# Designing an antibody Fv against a Clostridium bacterioferritin-associated ferredoxin

The surface this antibody comes to cover is mostly loop: one stretch near the target's N-terminus and another rich in glycine and cysteine, which runs into a helix bearing charged side chains. The target is bacterioferritin-associated ferredoxin from Clostridium, possibly just one domain of it.

Target sequence: MSLEQIVCLCNGVTYAQVREAMAQGARTVQDIQAATGAGDVCGGCIERIEKILGDVCTCRNVSTEEVVKAIQNGDTTVEKVGVTTGAGTACGKCKCVIESLIESNK

Starting Fv: VH: QVQLQQSGPELVKPGVSVKISCKASGYTFTKYIIYWVKQRPGQGLEWIGWIKPDSGRTKYNEKFKGKATLTADTSSSTASMQLSSLTSEDSAVYFCARFGTTGKEYWGQGTSVTVSS VL: DIVLTQSPASLAVSLGQRATISCRASESVESEGTNSMNWYQQKPGQPPKLLIYRVSRLGSGIPARFSGSGSRTDFTLTINPVEADDVATYYCQQVDGEDITFGSGTKLEIK

Every structure and every change in binding here is computed, and none is measured. H: and L: mark the heavy and light chains, and unprefixed residues belong to the target. Numbering is sequential along each chain. Each variant is built on the working design, meaning the best so far, and compared with it.

## 1. H:Lys52, L:Ser31 and L:Ser36

This variant changes H:lysine 52 to threonine in CDR-H2, plus L:serine 31 to glutamate and L:serine 36 to tyrosine in CDR-L1. The starting Fv has no reliable pose, so the old residues have no assignable contacts.

In terms of predicted binding, this is a step backward. The pose stays uncertain, leaving no structural explanation, and the changes are dropped.

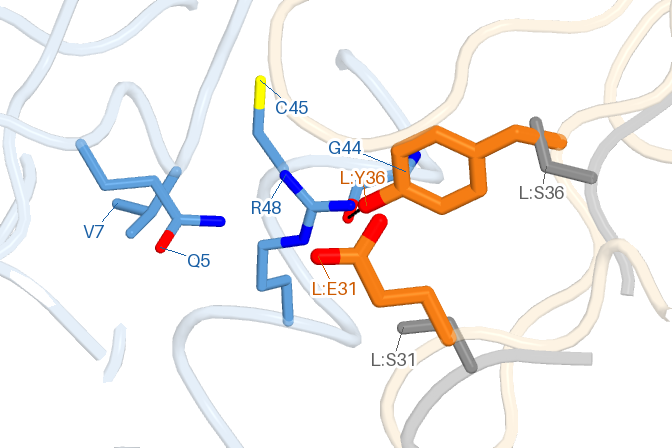
L:Ser36 to tyrosine and L:Ser31 to glutamate near Gln5, Val7, Gly44, Cys45 and Arg48, with old side chains gray, new ones orange and target residues blue. Only one of the repeated predictions is pictured each time, with dashes for its possible hydrogen bonds; some don't hold up in repeat predictions, and the text doesn't count them.

## 2. H:Thr101, L:Arg54 and L:Glu98

The changes are H:threonine 101 to valine (CDR-H3), L:arginine 54 to tyrosine (CDR-L2) and L:glutamate 98 to glycine (CDR-L3), all without known partners.

The combination compromises predicted affinity and is discarded. It removes two charges and a hydroxyl, but with no settled pose I can't say which matters.

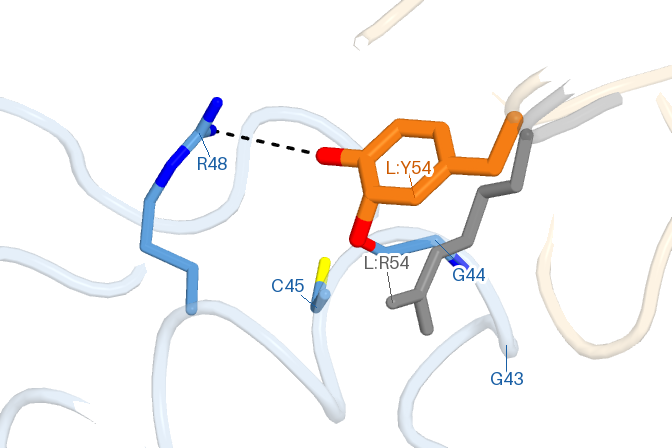
L:Arg54 to tyrosine, with Gly43, Gly44, Cys45 and Arg48.

## 3. H:Ile33, H:Thr101 and L:Thr34

Here we change H:isoleucine 33 to asparagine (CDR-H1), H:threonine 101 to phenylalanine and L:threonine 34 to tyrosine (CDR-L1). Their original contacts are likewise unknown.

Versus the working design, this variant is predicted to bind worse. Two added aromatic rings bring no dependable pose, and the starting sequence stays.

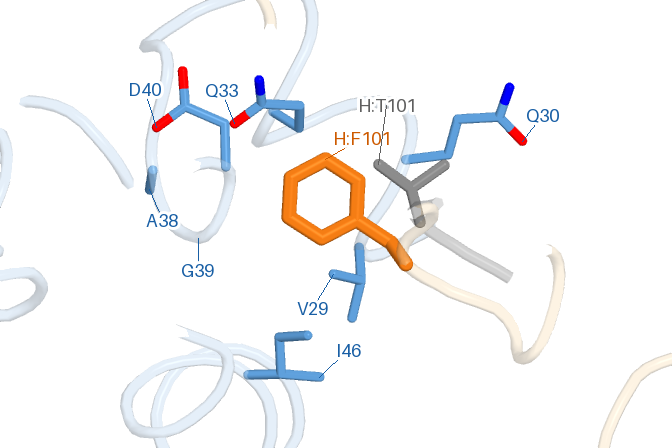
H:Thr101 to phenylalanine, with target residues including Gln33, Ala38, Gly39 and Asp40.

## 4. H:Lys104

This variant changes H:lysine 104 to histidine, replacing a positive CDR-H3 side chain of unknown role with a mostly neutral ring.

That probably makes no difference to modelled binding. The complex remains unresolved, and lysine stays.

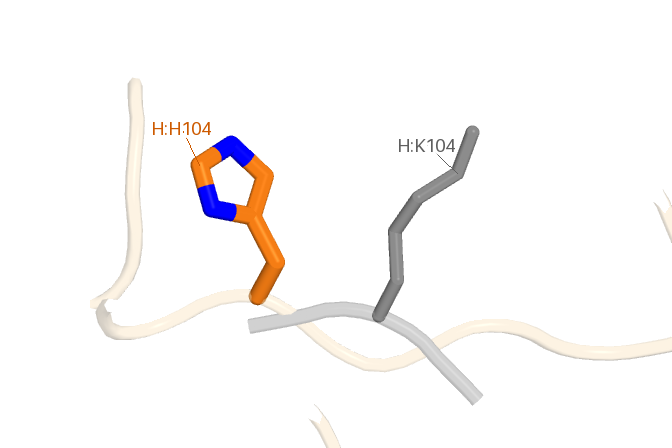
H:Lys104 to histidine, with no target residue near enough to draw.

## 5. H:Glu105

Next door, the change is H:glutamate 105 to alanine, again with no established contacts beforehand.

Introduce alanine and what you get is an improvement in predicted binding, so this becomes the working design. A credible pose now appears, although H:Ala105 has no consistent target contact. Losing the charge may ease the approach to Asp40 or alter the shape of CDR-H3, but both ideas are inference.

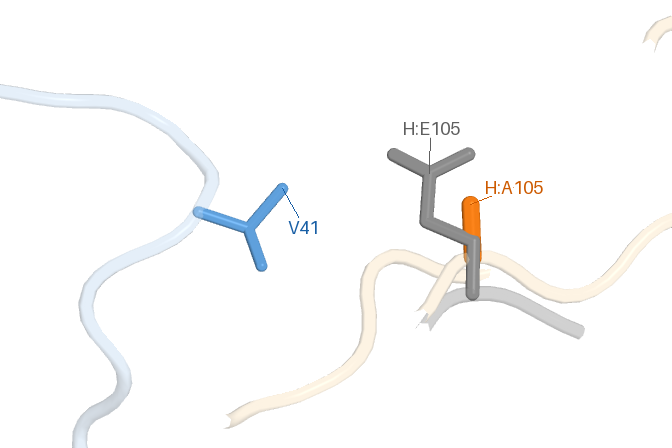
H:Glu105 to alanine, with Val41.

## 6. H:Tyr32, H:Thr101 and H:Gly103

This variant changes H:tyrosine 32 to histidine, H:threonine 101 to tyrosine and H:glycine 103 to proline. H:Tyr32 rests against Asn11, H:Thr101 sits against Gly39, and H:Gly103 grazes Asp40 and Val41.

Honestly, this looks like a large step backward in the predictions, and it is dropped. The pose becomes unreliable again. Proline restricts the backbone and lacks an amide hydrogen, which could disrupt CDR-H3, though the other two changes may contribute.

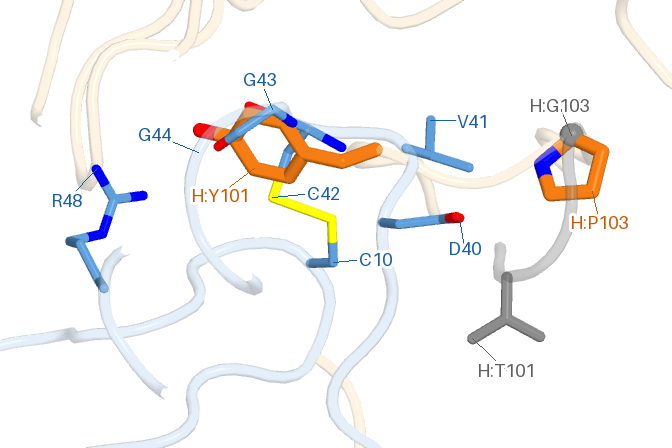
H:Thr101 to tyrosine and H:Gly103 to proline, with target residues including Asp40, Val41, Cys42 and Gly43.

## 7. H:Asp54, L:Val29 and L:Val55

The changes are H:aspartate 54 to serine (CDR-H2), L:valine 29 to aspartate (CDR-L1) and L:valine 55 to threonine (CDR-L2). None of the old residues holds a steady target contact.

For predicted binding, the trio is an improvement, and all three carry forward. The new residues make no lasting contacts either, but the interface shifts. H:Ile33 gains packing with Gly12, L:Val95 meets Gly43, and L:Glu98 hydrogen-bonds to the Ile6 backbone. Meanwhile L:Glu32 leaves Lys51 and L:Thr34 leaves Glu47. The benefit seems indirect and can't be assigned to one change.

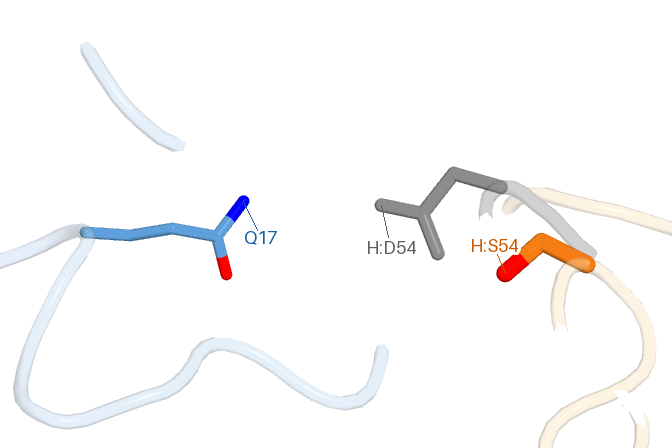
H:Asp54 to serine, with Gln17.

## 8. H:Phe99

This variant changes H:phenylalanine 99 to glycine in CDR-H3. The ring lies against Leu9, Cys10, Val41 and Cys42, spanning both target loops.

The change boosts predicted affinity and is kept. Glycine only brushes Cys10, Val41 and Cys42, but H:Gly100 gains a backbone-to-backbone hydrogen bond with Asp40. The H:Lys31 backbone also bonds to Asn11, and L:Glu32 forms a salt bridge with Lys51. My reading is that the ring acts as a spacer, and removing it lets the main chains approach.

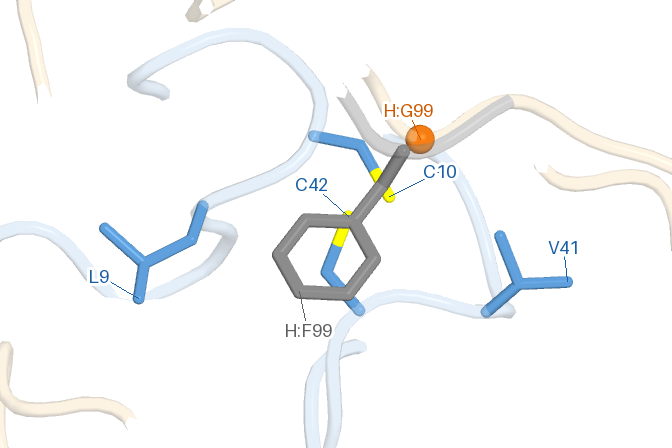
H:Phe99 to glycine, with Leu9, Cys10, Val41 and Cys42.

## 9. H:Lys31

Here we change H:lysine 31 to asparagine in CDR-H1, where the lysine's backbone hydrogen-bonds to Asn11.

The variant is predicted to bind about as well as the working design, which keeps its lysine. Asparagine only skims Cys10 and Asn11, while L:Glu32 gains packing with Lys51. Apparently neither this charge nor that hydrogen bond is essential.

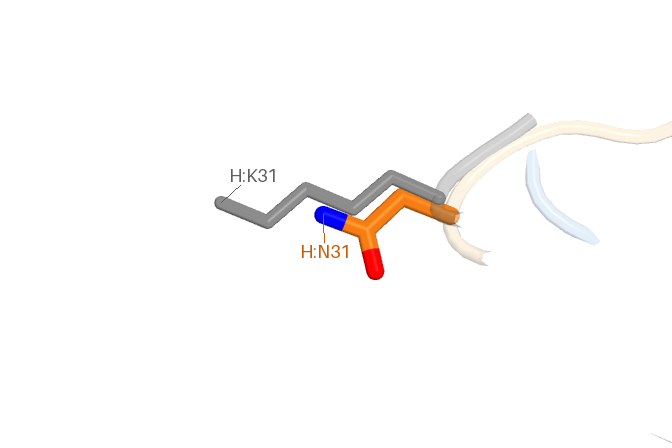
H:Lys31 to asparagine, with no target residue within drawing range.

## 10. H:Ile33, H:Trp50 and L:Arg54

The changes are H:isoleucine 33 to valine, H:tryptophan 50 to phenylalanine (CDR-H2) and L:arginine 54 to valine. H:Ile33 touches Leu9 and Gly12 and shares a backbone hydrogen bond with Cys10. H:Trp50 covers Ile6 and Leu9. L:Arg54 lies along Ile46 and pairs with Glu47.

Together they probably impair binding severely, going by the model, and are discarded. No trustworthy pose survives. Shrinking two hydrophobic residues while removing a salt bridge plausibly weakens both sides of the interface, though their shares can't be separated.

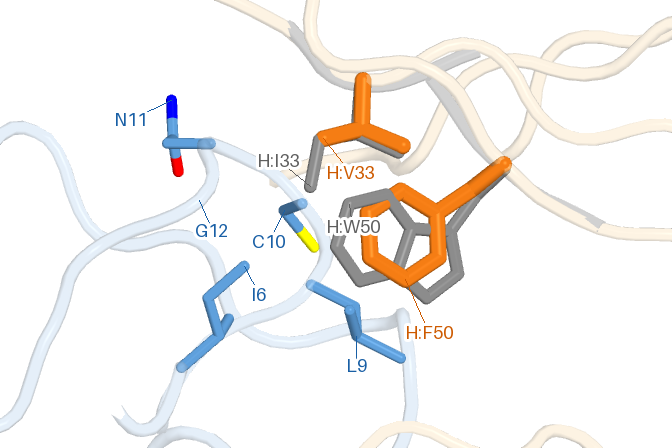
H:Ile33 to valine and H:Trp50 to phenylalanine, with Ile6, Leu9, Cys10, Asn11 and Gly12.

## 11. H:Lys52, H:Thr102 and L:Gly97

This variant changes H:lysine 52 to valine, H:threonine 102 to serine (CDR-H3) and L:glycine 97 to asparagine (CDR-L3). H:Lys52 contacts Gly12 and hydrogen-bonds to its backbone. H:Thr102 bonds to Asp40 through its own backbone, and L:Gly97 grazes Gln5 and Ile6.

Make these changes and you get a gain in predicted binding, so all three carry forward. H:Val52 lightly touches Ile6, H:Ser102 keeps the Asp40 bond, and L:Asn97 brushes Gln5. H:Ile33 now reaches Ile6, L:Glu32 switches its salt bridge from Lys51 to Arg48, and the L:Val95 backbone bonds to Arg48. Better seating around Ile6 and Arg48 may explain the gain, with no single change isolated.

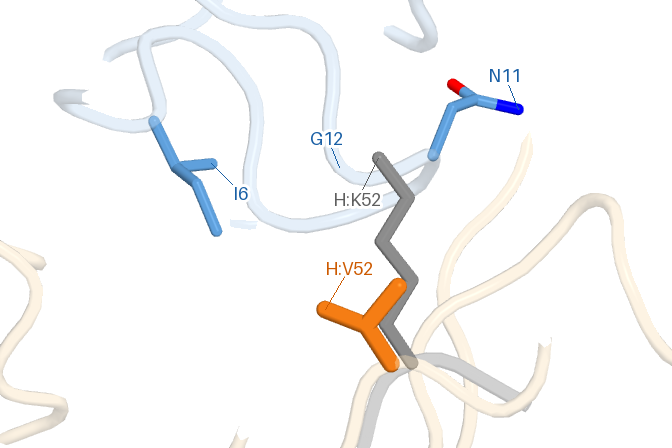
H:Lys52 to valine, with Ile6, Asn11 and Gly12.

## 12. H:Tyr32, H:Ile33 and L:Asp96

The changes are H:tyrosine 32 to leucine, H:isoleucine 33 to arginine and L:aspartate 96 to lysine (CDR-L3). H:Tyr32 rests on Asn11. H:Ile33 contacts Ile6, Leu9 and Gly12 and bonds to the Cys10 backbone. L:Asp96 sits at the edge of Arg48.

Frankly, the prediction looks like a major step backward, and the changes are dropped. The pose is no longer dependable. Arginine puts charge against a hydrophobic patch and lysine may repel Arg48, so there are at least two suspects.

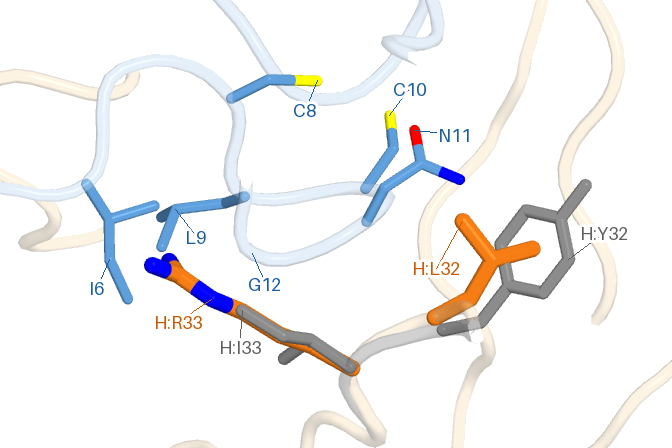
H:Ile33 to arginine and H:Tyr32 to leucine, with Ile6, Cys8, Leu9, Cys10, Asn11 and Gly12.

## 13. L:Val95

This variant changes L:valine 95 to histidine in CDR-L3. Valine nestles against Leu9 and Gly43, with its backbone bonded to Arg48.

In predicted binding, histidine is a big step down, so valine stays. Histidine keeps those contacts, adds packing with Cys42 and Arg48, and makes further hydrogen bonds to Arg48 and the Gly43 backbone. However, H:Gly103 loses its backbone bond to Asp40. The larger, polar ring may fit poorly here and displace the loop that CDR-H3 holds.

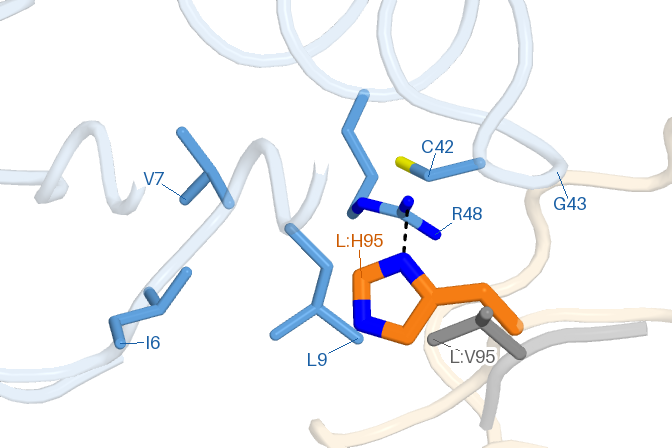
L:Val95 to histidine, with Ile6, Val7, Leu9, Cys42, Gly43 and Arg48.

## 14. H:Thr101

Here we change H:threonine 101 to serine. Threonine makes only glancing contact with Ala38, Gly39 and Asp40.

The change spares predicted affinity without raising it, and threonine stays. Serine is similarly peripheral, skimming Gly39, Asp40 and Val41, so the methyl group seems dispensable.

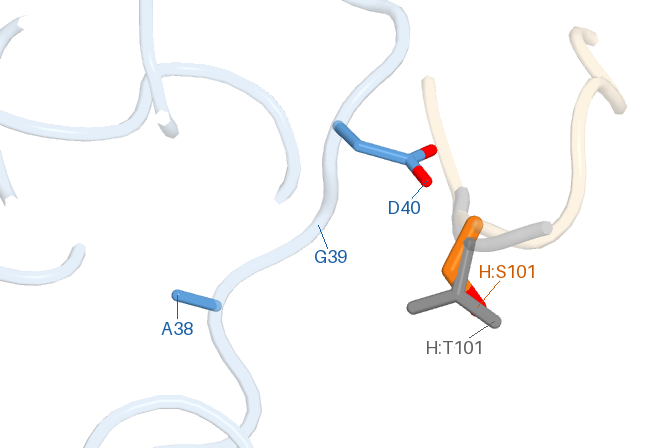
H:Thr101 to serine, with Ala38, Gly39 and Asp40.

## 15. H:Val52, L:Ser36 and L:Tyr53

The changes are H:valine 52 to tyrosine, L:serine 36 to methionine and, in the framework, L:tyrosine 53 to threonine. H:Val52 grazes Ile6, L:Ser36 touches and hydrogen-bonds to Glu47, and L:Tyr53 lies against Asp40 and Val41.

Versus the working design, this variant is predicted to bind far worse and is discarded. H:Tyr52 contacts Ile6, Leu9, Asn11 and Gly12, bonding to the Leu9 and Gly12 backbones. L:Met36 touches Gly44 and Glu47 without a hydrogen bond, and L:Thr53 bonds to the Asp40 backbone.

Elsewhere, L:Thr34 meets Glu47 and L:Val95 meets Cys42. H:Ile33 gains packing with Cys10 but loses Ile6 and Gly12, and H:Gly100 loses its Asp40 bond. The new tyrosine may crowd out H:Ile33, though the light-chain changes could matter just as much.

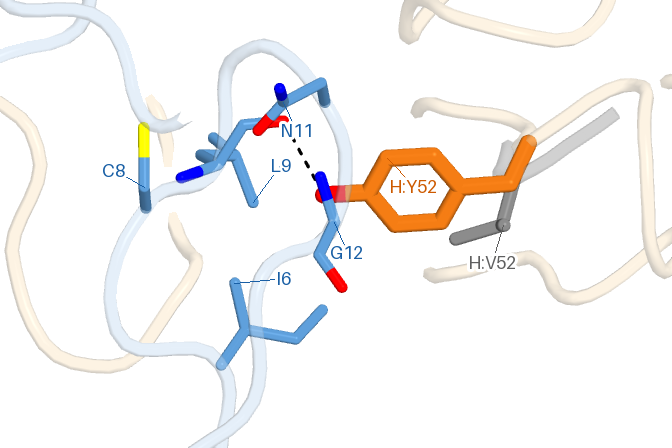
H:Val52 to tyrosine, with Ile6, Cys8, Leu9, Asn11 and Gly12.

## The overall best design

Variant 11 is the best, with a confidently modelled interface and far better predicted binding than the start. It carries H:Val52, H:Ser54, H:Gly99, H:Ser102, H:Ala105, L:Asp29, L:Thr55 and L:Asn97.

Final Fv: VH: QVQLQQSGPELVKPGVSVKISCKASGYTFTKYIIYWVKQRPGQGLEWIGWIVPSSGRTKYNEKFKGKATLTADTSSSTASMQLSSLTSEDSAVYFCARGGTSGKAYWGQGTSVTVSS VL: DIVLTQSPASLAVSLGQRATISCRASESDESEGTNSMNWYQQKPGQPPKLLIYRTSRLGSGIPARFSGSGSRTDFTLTINPVEADDVATYYCQQVDNEDITFGSGTKLEIK

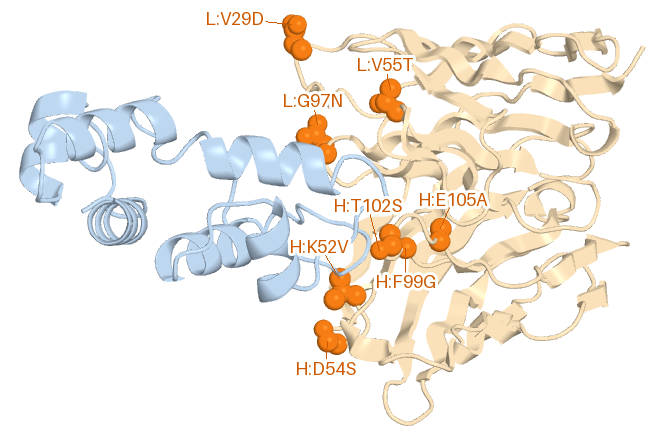
The whole final complex, with the target pale blue, the binder pale orange and side chains that differ from the start as orange spheres.

## What this target wants from a binder

On the N-terminal loop, the predictions favor hydrophobic cover for Ile6 and Leu9, supplied by H:Ile33, H:Trp50, L:Val95 and L:Ile100. H:Tyr32 rests on Asn11, while H:Arg57, L:Glu98 and H:Ile33 hydrogen-bond to the backbones of Glu4, Ile6 and Cys10, respectively.

At the second loop, they favor a compact CDR-H3, with glycine at H:99, alanine at H:105, and the backbones of H:Gly100, H:Ser102 and H:Gly103 bonded to Asp40. L:Leu50 and L:Tyr53 cover Val41, and the amides of L:Asn38 and L:Gln93 bond to the Val41 and Cys42 backbones.

On the helix, the favored design matches charges: L:Arg54 with Glu47 and Glu50, and L:Glu32 with Arg48. The L:Ser36 hydroxyl adds a bond to Glu47.

The predictions argue against phenylalanine at H:99 and histidine at L:95. More tentatively, since these came in groups, they discourage bulk at H:52, H:101 or L:36, proline at H:103, and replacing H:Tyr32, H:Ile33, H:Trp50 or L:Arg54. Added contacts are a poor guide here when they come at the cost of the backbone hydrogen bonds to Asp40.